A minibinder for an acyl-CoA thioesterase

Our target is an acyl-CoA thioesterase from a gammaproteobacterium. The site spans helices, strands and loops, and mixes aromatic, aliphatic and polar residues.

Here is the target sequence: MGDNDQRLLRSDVGEPTVRMMAMPKDANWLGDIFGGWLMSHADIAGAVLAYRRARGKVVTVGVKEFDFSSPVYIGDVVTFFTRITRTGRTSLTVHVRVFAERPGALPGDYIEVASGSFVYVHVDDFGKSVQLPEL

And here is the 72-residue minibinder we start from: QRLEIEISKKDISAKKLKKNIKEMMKLLGEDHKELKEEAEKVLETDNPVKLFKMLGELEKELGPEVIVRYVN

The two are predicted to dock like this:
Amino acid sequence: MGDNDQRLLRSDVGEPTVRMMAMPKDANWLGDIFGGWLMSHADIAGAVLAYRRARGKVVTVGVKEFDFSSPVYIGDVVTFFTRITRTGRTSLTVHVRVFAERPGALPGDYIEVASGSFVYVHVDDFGKSVQLPEL
Amino acid sequence: QRLEIEISKKDISAKKLKKNIKEMMKLLGEDHKELKEEAEKVLETDNPVKLFKMLGELEKELGPEVIVRYVN
């Protein structure tokens, strides 16, 4: 009972940290949404989660195993789900899964369009790495 | 006569992205002064997300002069 209300928040998908619509300005001359647009917003979504865990400034130091599995089209509502998959002394790895709702799709009819892992490091105001806080 | 760029989905590195960005910048003219200056600043970083975003802006501006392919 109640599983439908939380299916997008299940531990295997993570939190829906960023949700936005792909716009005409985000498409290349062939009409495909730029991979850079997806990467940039995936990084933002991961950084939000990493910032909350670090309770402070983080910087992106790596991107691993990023996969563009399906196209994103103008008018898609794109949701970036994030989950911390590793916590080191100063670093966090956040896995981001990206889903699109096509215009006119039924509720819950999502297509996974991208996924990848982002590595963030907690830093001080001078950019030097700092140990993550406990809990 | 088009510039063709391949991006590996499994090996996104700052070094390869910088090389591609530099090749794309050779196609910019005098009417792209601001974009060229922005690209030069981004090339000073090793952040692959910023580099990849810049590659996309260059792709958008250059249009049919550049073909970017994503490969496994």
């Amino acid at each position: 009972m109640g599983d439908n209300d939380q299916r997008l928040l299940r531990s295997d998908v993570g939190e829906p940290t960023v949700r936005m619509m792909a716009m005409p300005k985000d498409a290349n001359w062939l009409g495909d949404i730029f991979g850079g647009w997806l990467m940039s917003h995936a990084d933002i979504a991961g950084a939000v989660l990493a910032y909350r865990r670090a309770r402070g400034k983080v910087v992106t130091v790596g991107v691993k195993e990023f996969d563009f599995s399906s196209p994103v089209y103008i008018g898609d509502v794109v949701t970036f789900f994030t989950r911390i998959t590793r916590t080191g002394r100063t670093s966090l790895t956040v896995h981001v899964r990206v889903f699109a709702e096509r215009p006119g799709a039924l509720p819950g009819d999502y297509i996974e369009v991208a996924s990848g892992s982002f590595v963030y490091v907690h830093v001080d105001d001078f950019g030097k790495s700092v140990q993550l806080p406990e809990l | 006569q088009r510039l063709e760029i391949e991006i590996s989905k499994k090996d996104i590195s700052a070094k390869k992205l910088k090389k591609n960005i530099k090749e794309m910048m050779k196609l910019l003219g005098e009417d792209h002064k601001e974009l060229k200056e922005e690209a030069e600043k981004v090339l000073e970083t090793d952040n692959p997300v910023k580099l990849f975003k810049m590659l996309g802006e260059l792709e958008k501006e250059l249009g049919p002069e550049v073909i970017v392919r994503y490969v496994n």

We compare each mutant with the incumbent, the best design so far. Every structure, and every verdict on binding, comes from computation rather than measurement.

Next to the starting design, the K9Y/E59Y mutant is predicted to bind worse. Originally, the binder's loop residue K9 hydrogen-bonds to the backbone of target F68, while E59, on its third helix, rests against target F34. With both tyrosines the binder cannot be placed reliably, perhaps because the rings fit less readily than flexible chains.

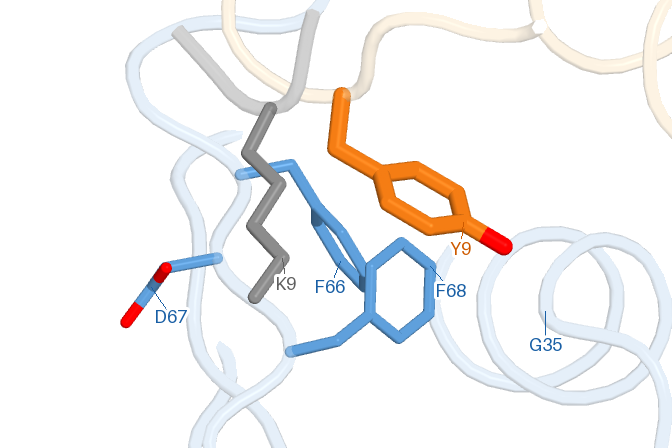
K9Y near target F66, D67 and F68, with the old side chain gray, the new one orange and target residues blue. Here and below, any dashes link polar atoms that lie close in one sampled model; only those that persist from model to model count as bonds in the text.

The bottom line on V49N/P64L is poorer predicted binding. The binder's V49, on the third helix, meets target M39, D43 and F118, and its loop residue P64 meets target W29. No clear pose emerges; polar asparagine may suit that largely greasy patch badly, though losing proline could also matter.

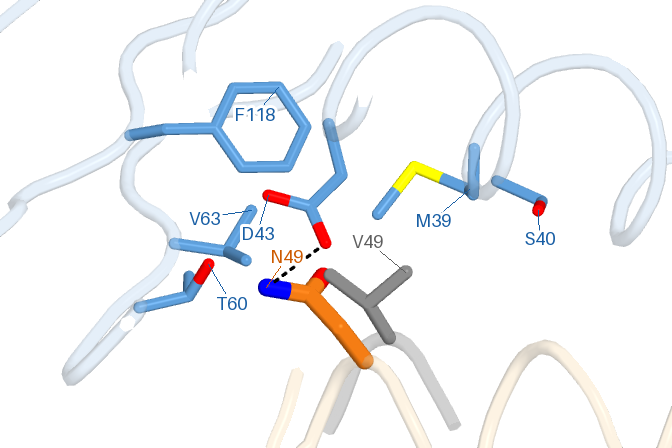
V49N beside target M39, D43 and F118.

F52L/P64V likely makes a poorer binder than the incumbent. On the third helix, F52 lies across target G35, G36, M39 and F68. Glycines leave backbone exposed for a flat ring to cover, which leucine may do less well, but the mutant's placement is uncertain and P64 changes too.

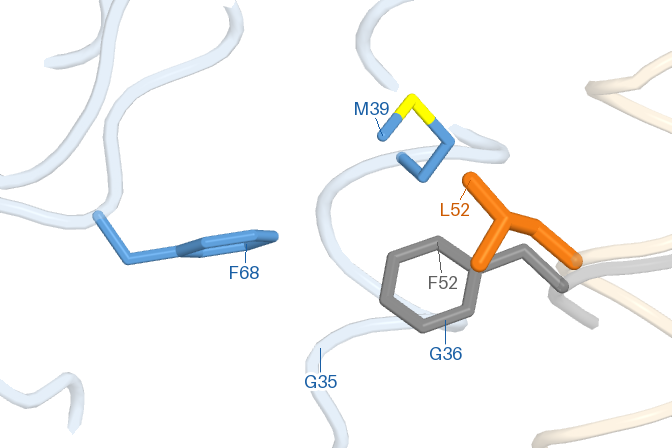
F52L beside target G35, G36, M39 and F68.

Computed against the incumbent, V49R/Y70N comes out negative for binding. Y70, on the binder's second strand, gives up a ring that touches target F68, while arginine brings bulk and charge where valine meets target M39 and F118. With no dependable pose, either could be responsible.

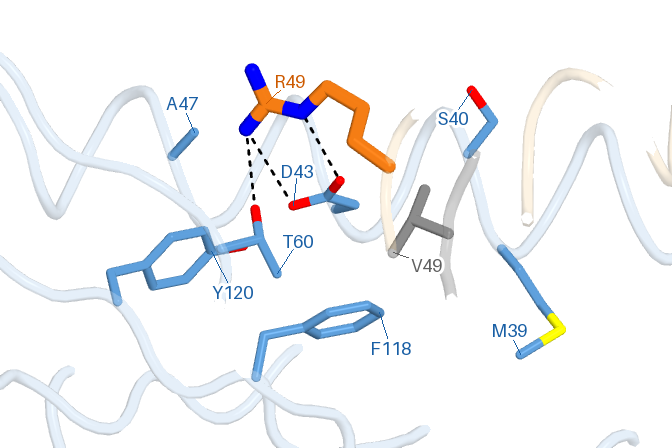
V49R near target M39, D43, F118 and Y120.

If we introduce K9S/G56D, binding is predicted to improve greatly. Binder G56, on the third helix, only grazes target F34; aspartate rests against that ring and hydrogen-bonds to the backbone of target G36 and W37. A carboxylate suits the free amide groups at the start of a helix, which plausibly explains the gain. Serine, meanwhile, trades the bond to target F68 for contact with target D67. We carry both changes forward.

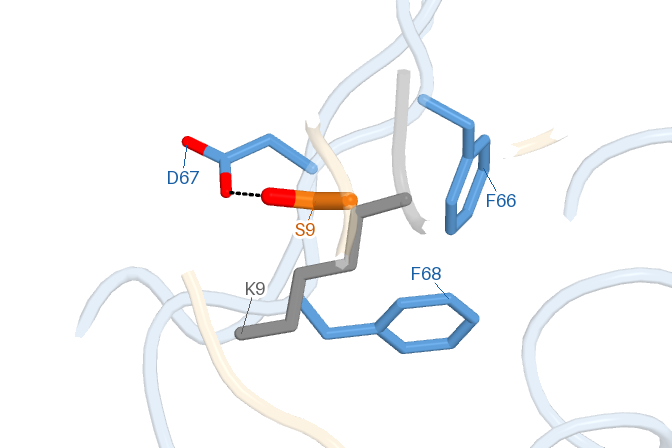
K9S beside target F66, D67 and F68.

Next to this new incumbent, F52Y/Y70V is predicted to bind far worse. Both original rings touch target F68, and the mutant has no convincing pose. The added hydroxyl may crowd the surface near target G36, or valine may be too small to replace tyrosine.

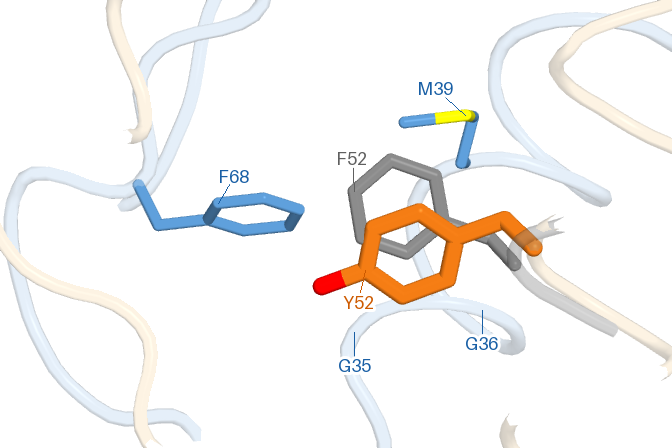
F52Y among target G35, G36, M39 and F68.

The verdict on D56L/Y70F is much poorer predicted binding. Leucine cannot make aspartate's bonds to target G36 and W37, while phenylalanine keeps the ring that meets target G35 and F68 but drops the hydroxyl. Losing aspartate seems the likelier cause, though we have no trustworthy structure to check.

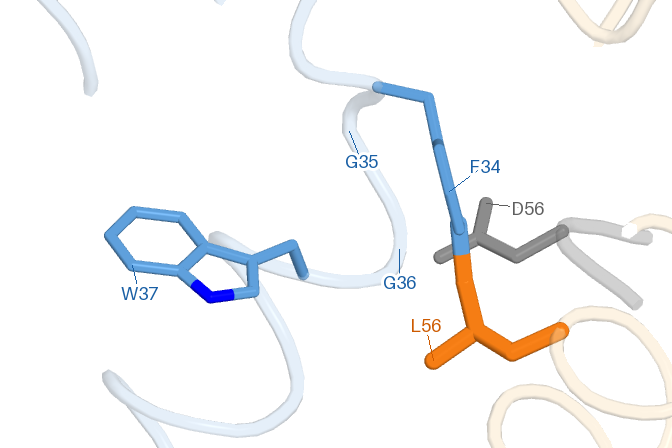
D56L beside target F34, G36 and W37.

With R2L/N72L, we likely have a poorer binder than the incumbent. Near one end of the binder, position 2 nearly loses touch with target W29; at the other, L72 settles against target S69. Arginine's longer reach may be worth more than that new contact.

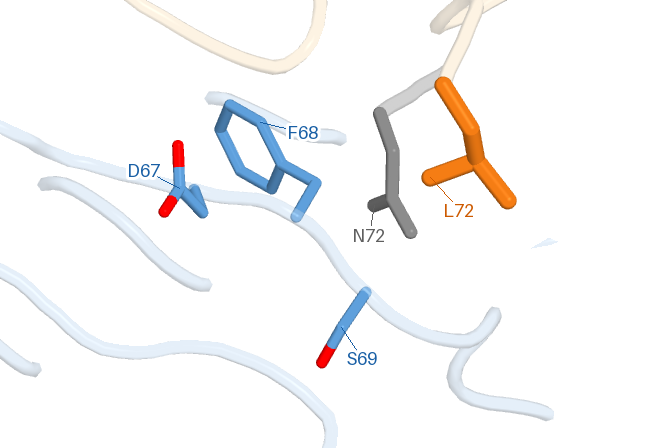
N72L near target D67, F68 and S69.

For P48M/D56G, the computed outcome is negative for binding. Position 48, on the binder's third helix, touches target V63 either way, but glycine gives up the bonds to target G36 and W37. Again this suggests that the aspartate matters, without isolating it.

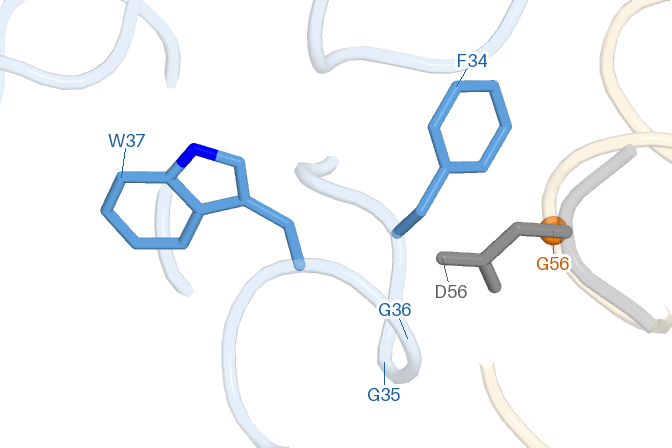
D56G beside target F34, G36 and W37.

If R2Q/V49I goes in, binding is expected to improve. In the incumbent, V49 reaches only target S40 and D43; isoleucine adds target M39, V63 and F118. Its extra carbon probably fills that hydrophobic patch better, especially since glutamine only brushes target W29, where arginine made firm contact. Both changes stay.

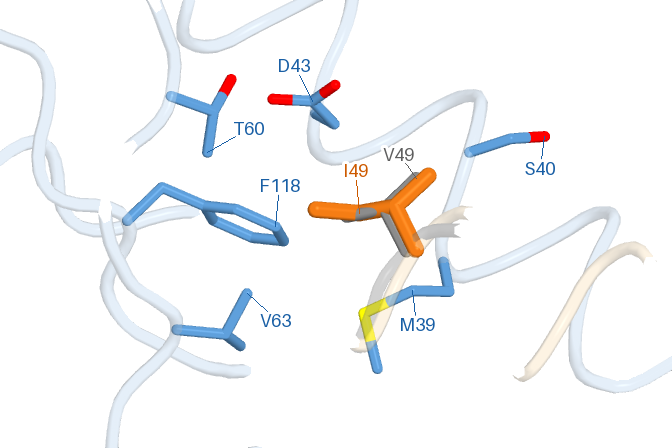
V49I among target M39, S40, D43, V63 and F118.

Beside the incumbent, G63L/I67R is predicted to bind far worse. The binder's loop residue G63 bonds through its backbone to target W29, and I67, on its second strand, leans on that same tryptophan. The mutant cannot be positioned with confidence: leucine may distort the loop, or arginine may spoil a hydrophobic contact.

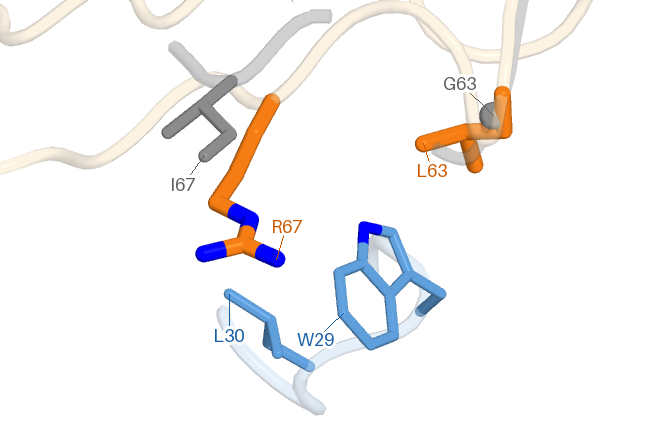
G63L/I67R near target W29 and L30.

The bottom line on S9K/P48V is greatly improved predicted binding. Where serine touched target D67, the restored K9 pairs backbone to backbone with target F68, and binder K10 now lies against that acidic D67. V48 meets target M39, where proline met target V63, and binder I12 also reaches the methionine. The loop seems better seated, though either change could be responsible. This becomes our incumbent.

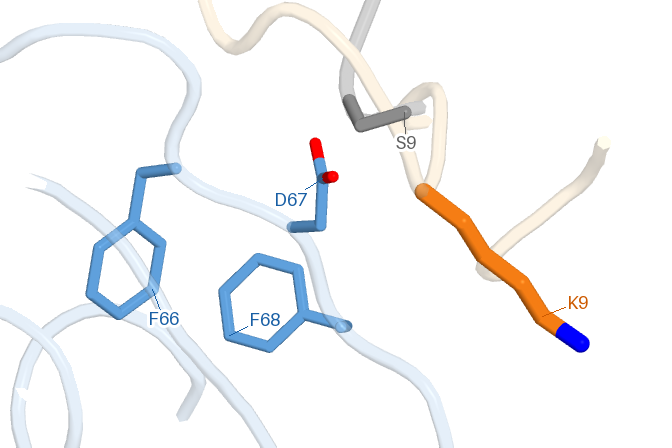
S9K beside target F66, D67 and F68.

D11G/E65R likely leaves the binder on par with the incumbent. Glycine loses the backbone bond from binder D11 to target D67, so that bond may be dispensable. The binder's loop position 65 makes no lasting contact with either side chain. We keep the incumbent.

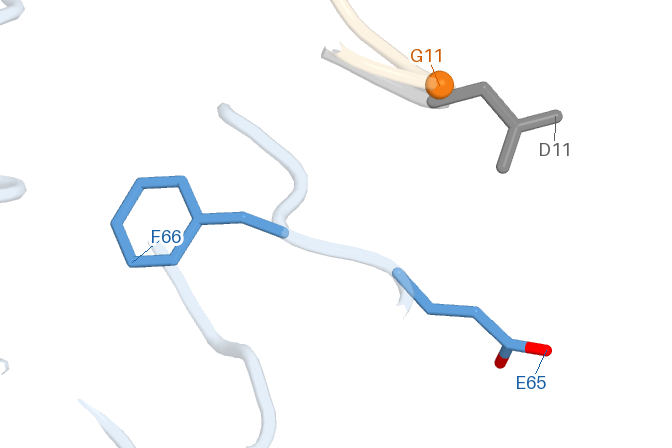
D11G near target E65 and F66.

Computed against the incumbent, E4V/E65R comes out flat for binding. Position 4, on the binder's first strand, and its position 65 have no consistent target contact before or after, which probably explains the indifference. Neither change is kept.

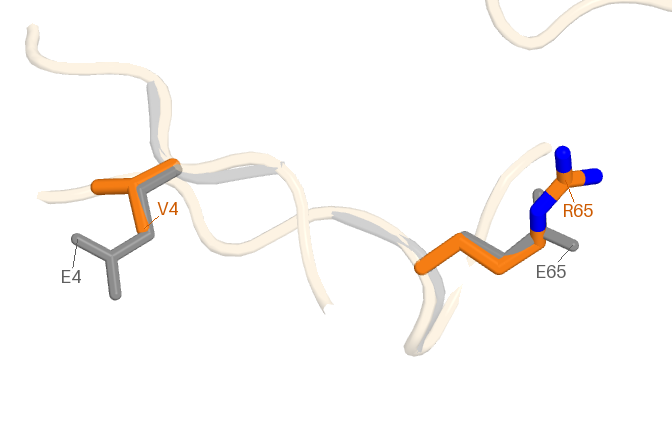
E4V/E65R, with no target residue close enough to draw.

If we make K53R/K60R, binding is expected to stay about the same. Both sit on the third helix, and arginine preserves their charge and roles. R53 still touches target S40 and adds target G36, while R60 keeps the contact with target F34 and the bond to the backbone of target K25. The incumbent stands.

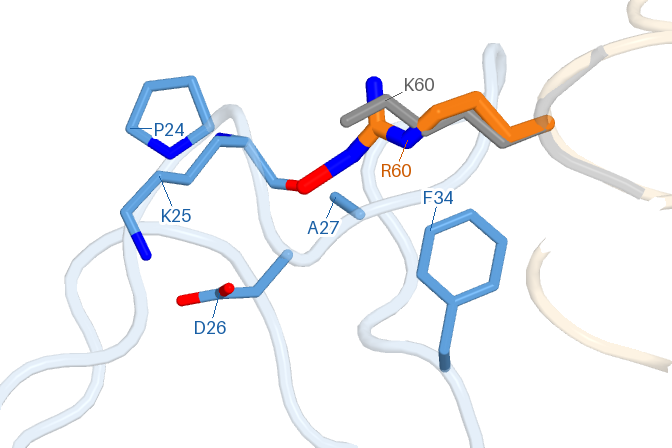
K60R beside target K25 and F34.

Compared with the incumbent, F52D/Y70V is predicted to bind far worse. A small, charged residue replaces the ring covering target G35, G36, M39 and F68, and valine cannot reproduce tyrosine's hydrogen bond to the backbone of target G35. No reliable pose remains, plausibly because both aromatic partners of target F68 are gone.

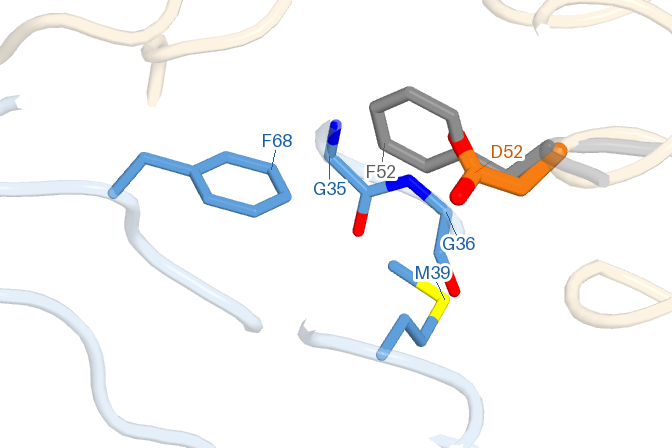
F52D among target G35, G36, M39 and F68.

The verdict on K9E/K10G is much poorer modelled binding. The backbone pairing with target F68 disappears, glutamate sits near the negative target D67, and glycine loses lysine's contact with that aspartate. Binder I12 also lets go of target M39 and F68. Charge repulsion and added flexibility may together unseat the loop.

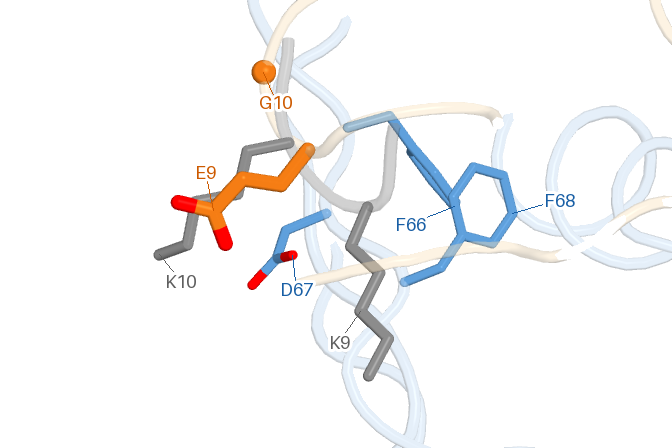
K9E/K10G beside target F66, D67 and F68.

I49W/K53I likely makes a far poorer binder than the incumbent. Tryptophan keeps target M39 and S40 but loses target D43, V63 and F118, suggesting that it is too large to settle in. Binder position 53 parts from target S40, and binder K60 loses its bond to target K25.

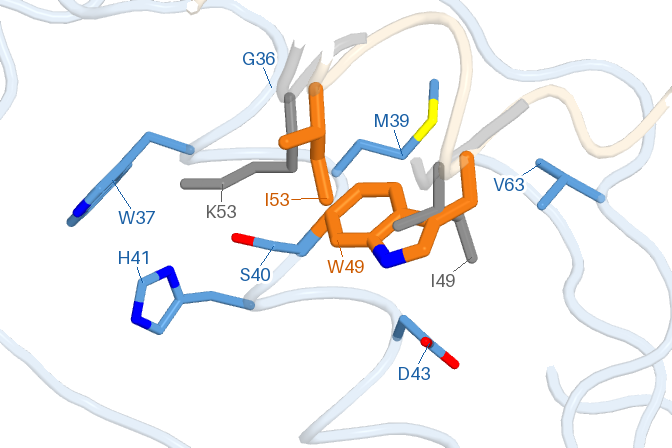
I49W/K53I near target M39, S40, D43 and V63.

Our best design overall therefore carries R2Q/P48V/V49I/G56D, with lysine back at position 9, and is predicted to bind far better than the start.

Here is its sequence: QQLEIEISKKDISAKKLKKNIKEMMKLLGEDHKELKEEAEKVLETDNVIKLFKMLDELEKELGPEVIVRYVN

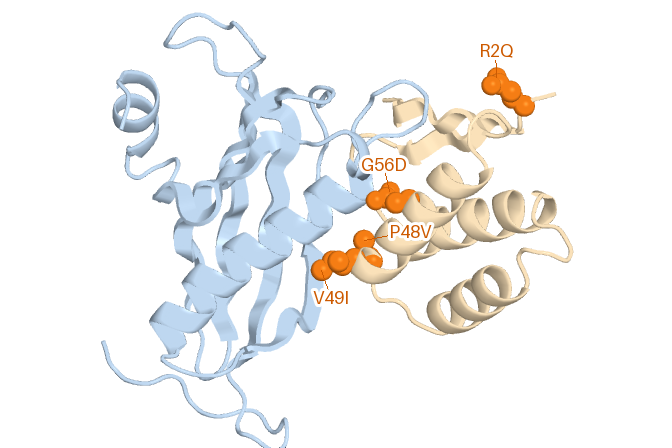
The final complex, with the target pale blue, the binder pale orange and side chains that differ from the start as orange spheres.

So what does this target want? The predictions favor an interface built on the binder's third helix: compact, branched hydrophobic residues at 48 and 49 around target M39, phenylalanine at 52 over the target's glycines, and aspartate at 56 facing the backbone of target G36 and W37. Further along, binder E59 and either lysine or arginine at 60 lie against target F34.

Around that helix, they favor lysines at binder 9 and 10 near target D67, binder I12 and Y70 against target F68, and the binder's G63 and P64 beside target W29. Because the changes come in pairs, these preferences remain inferences. With that caution, the predictions argue against polar or oversized residues at binder 49, replacing its F52 or D56, disturbing its residues around target W29, and putting negative charge at its position 9, next to target D67.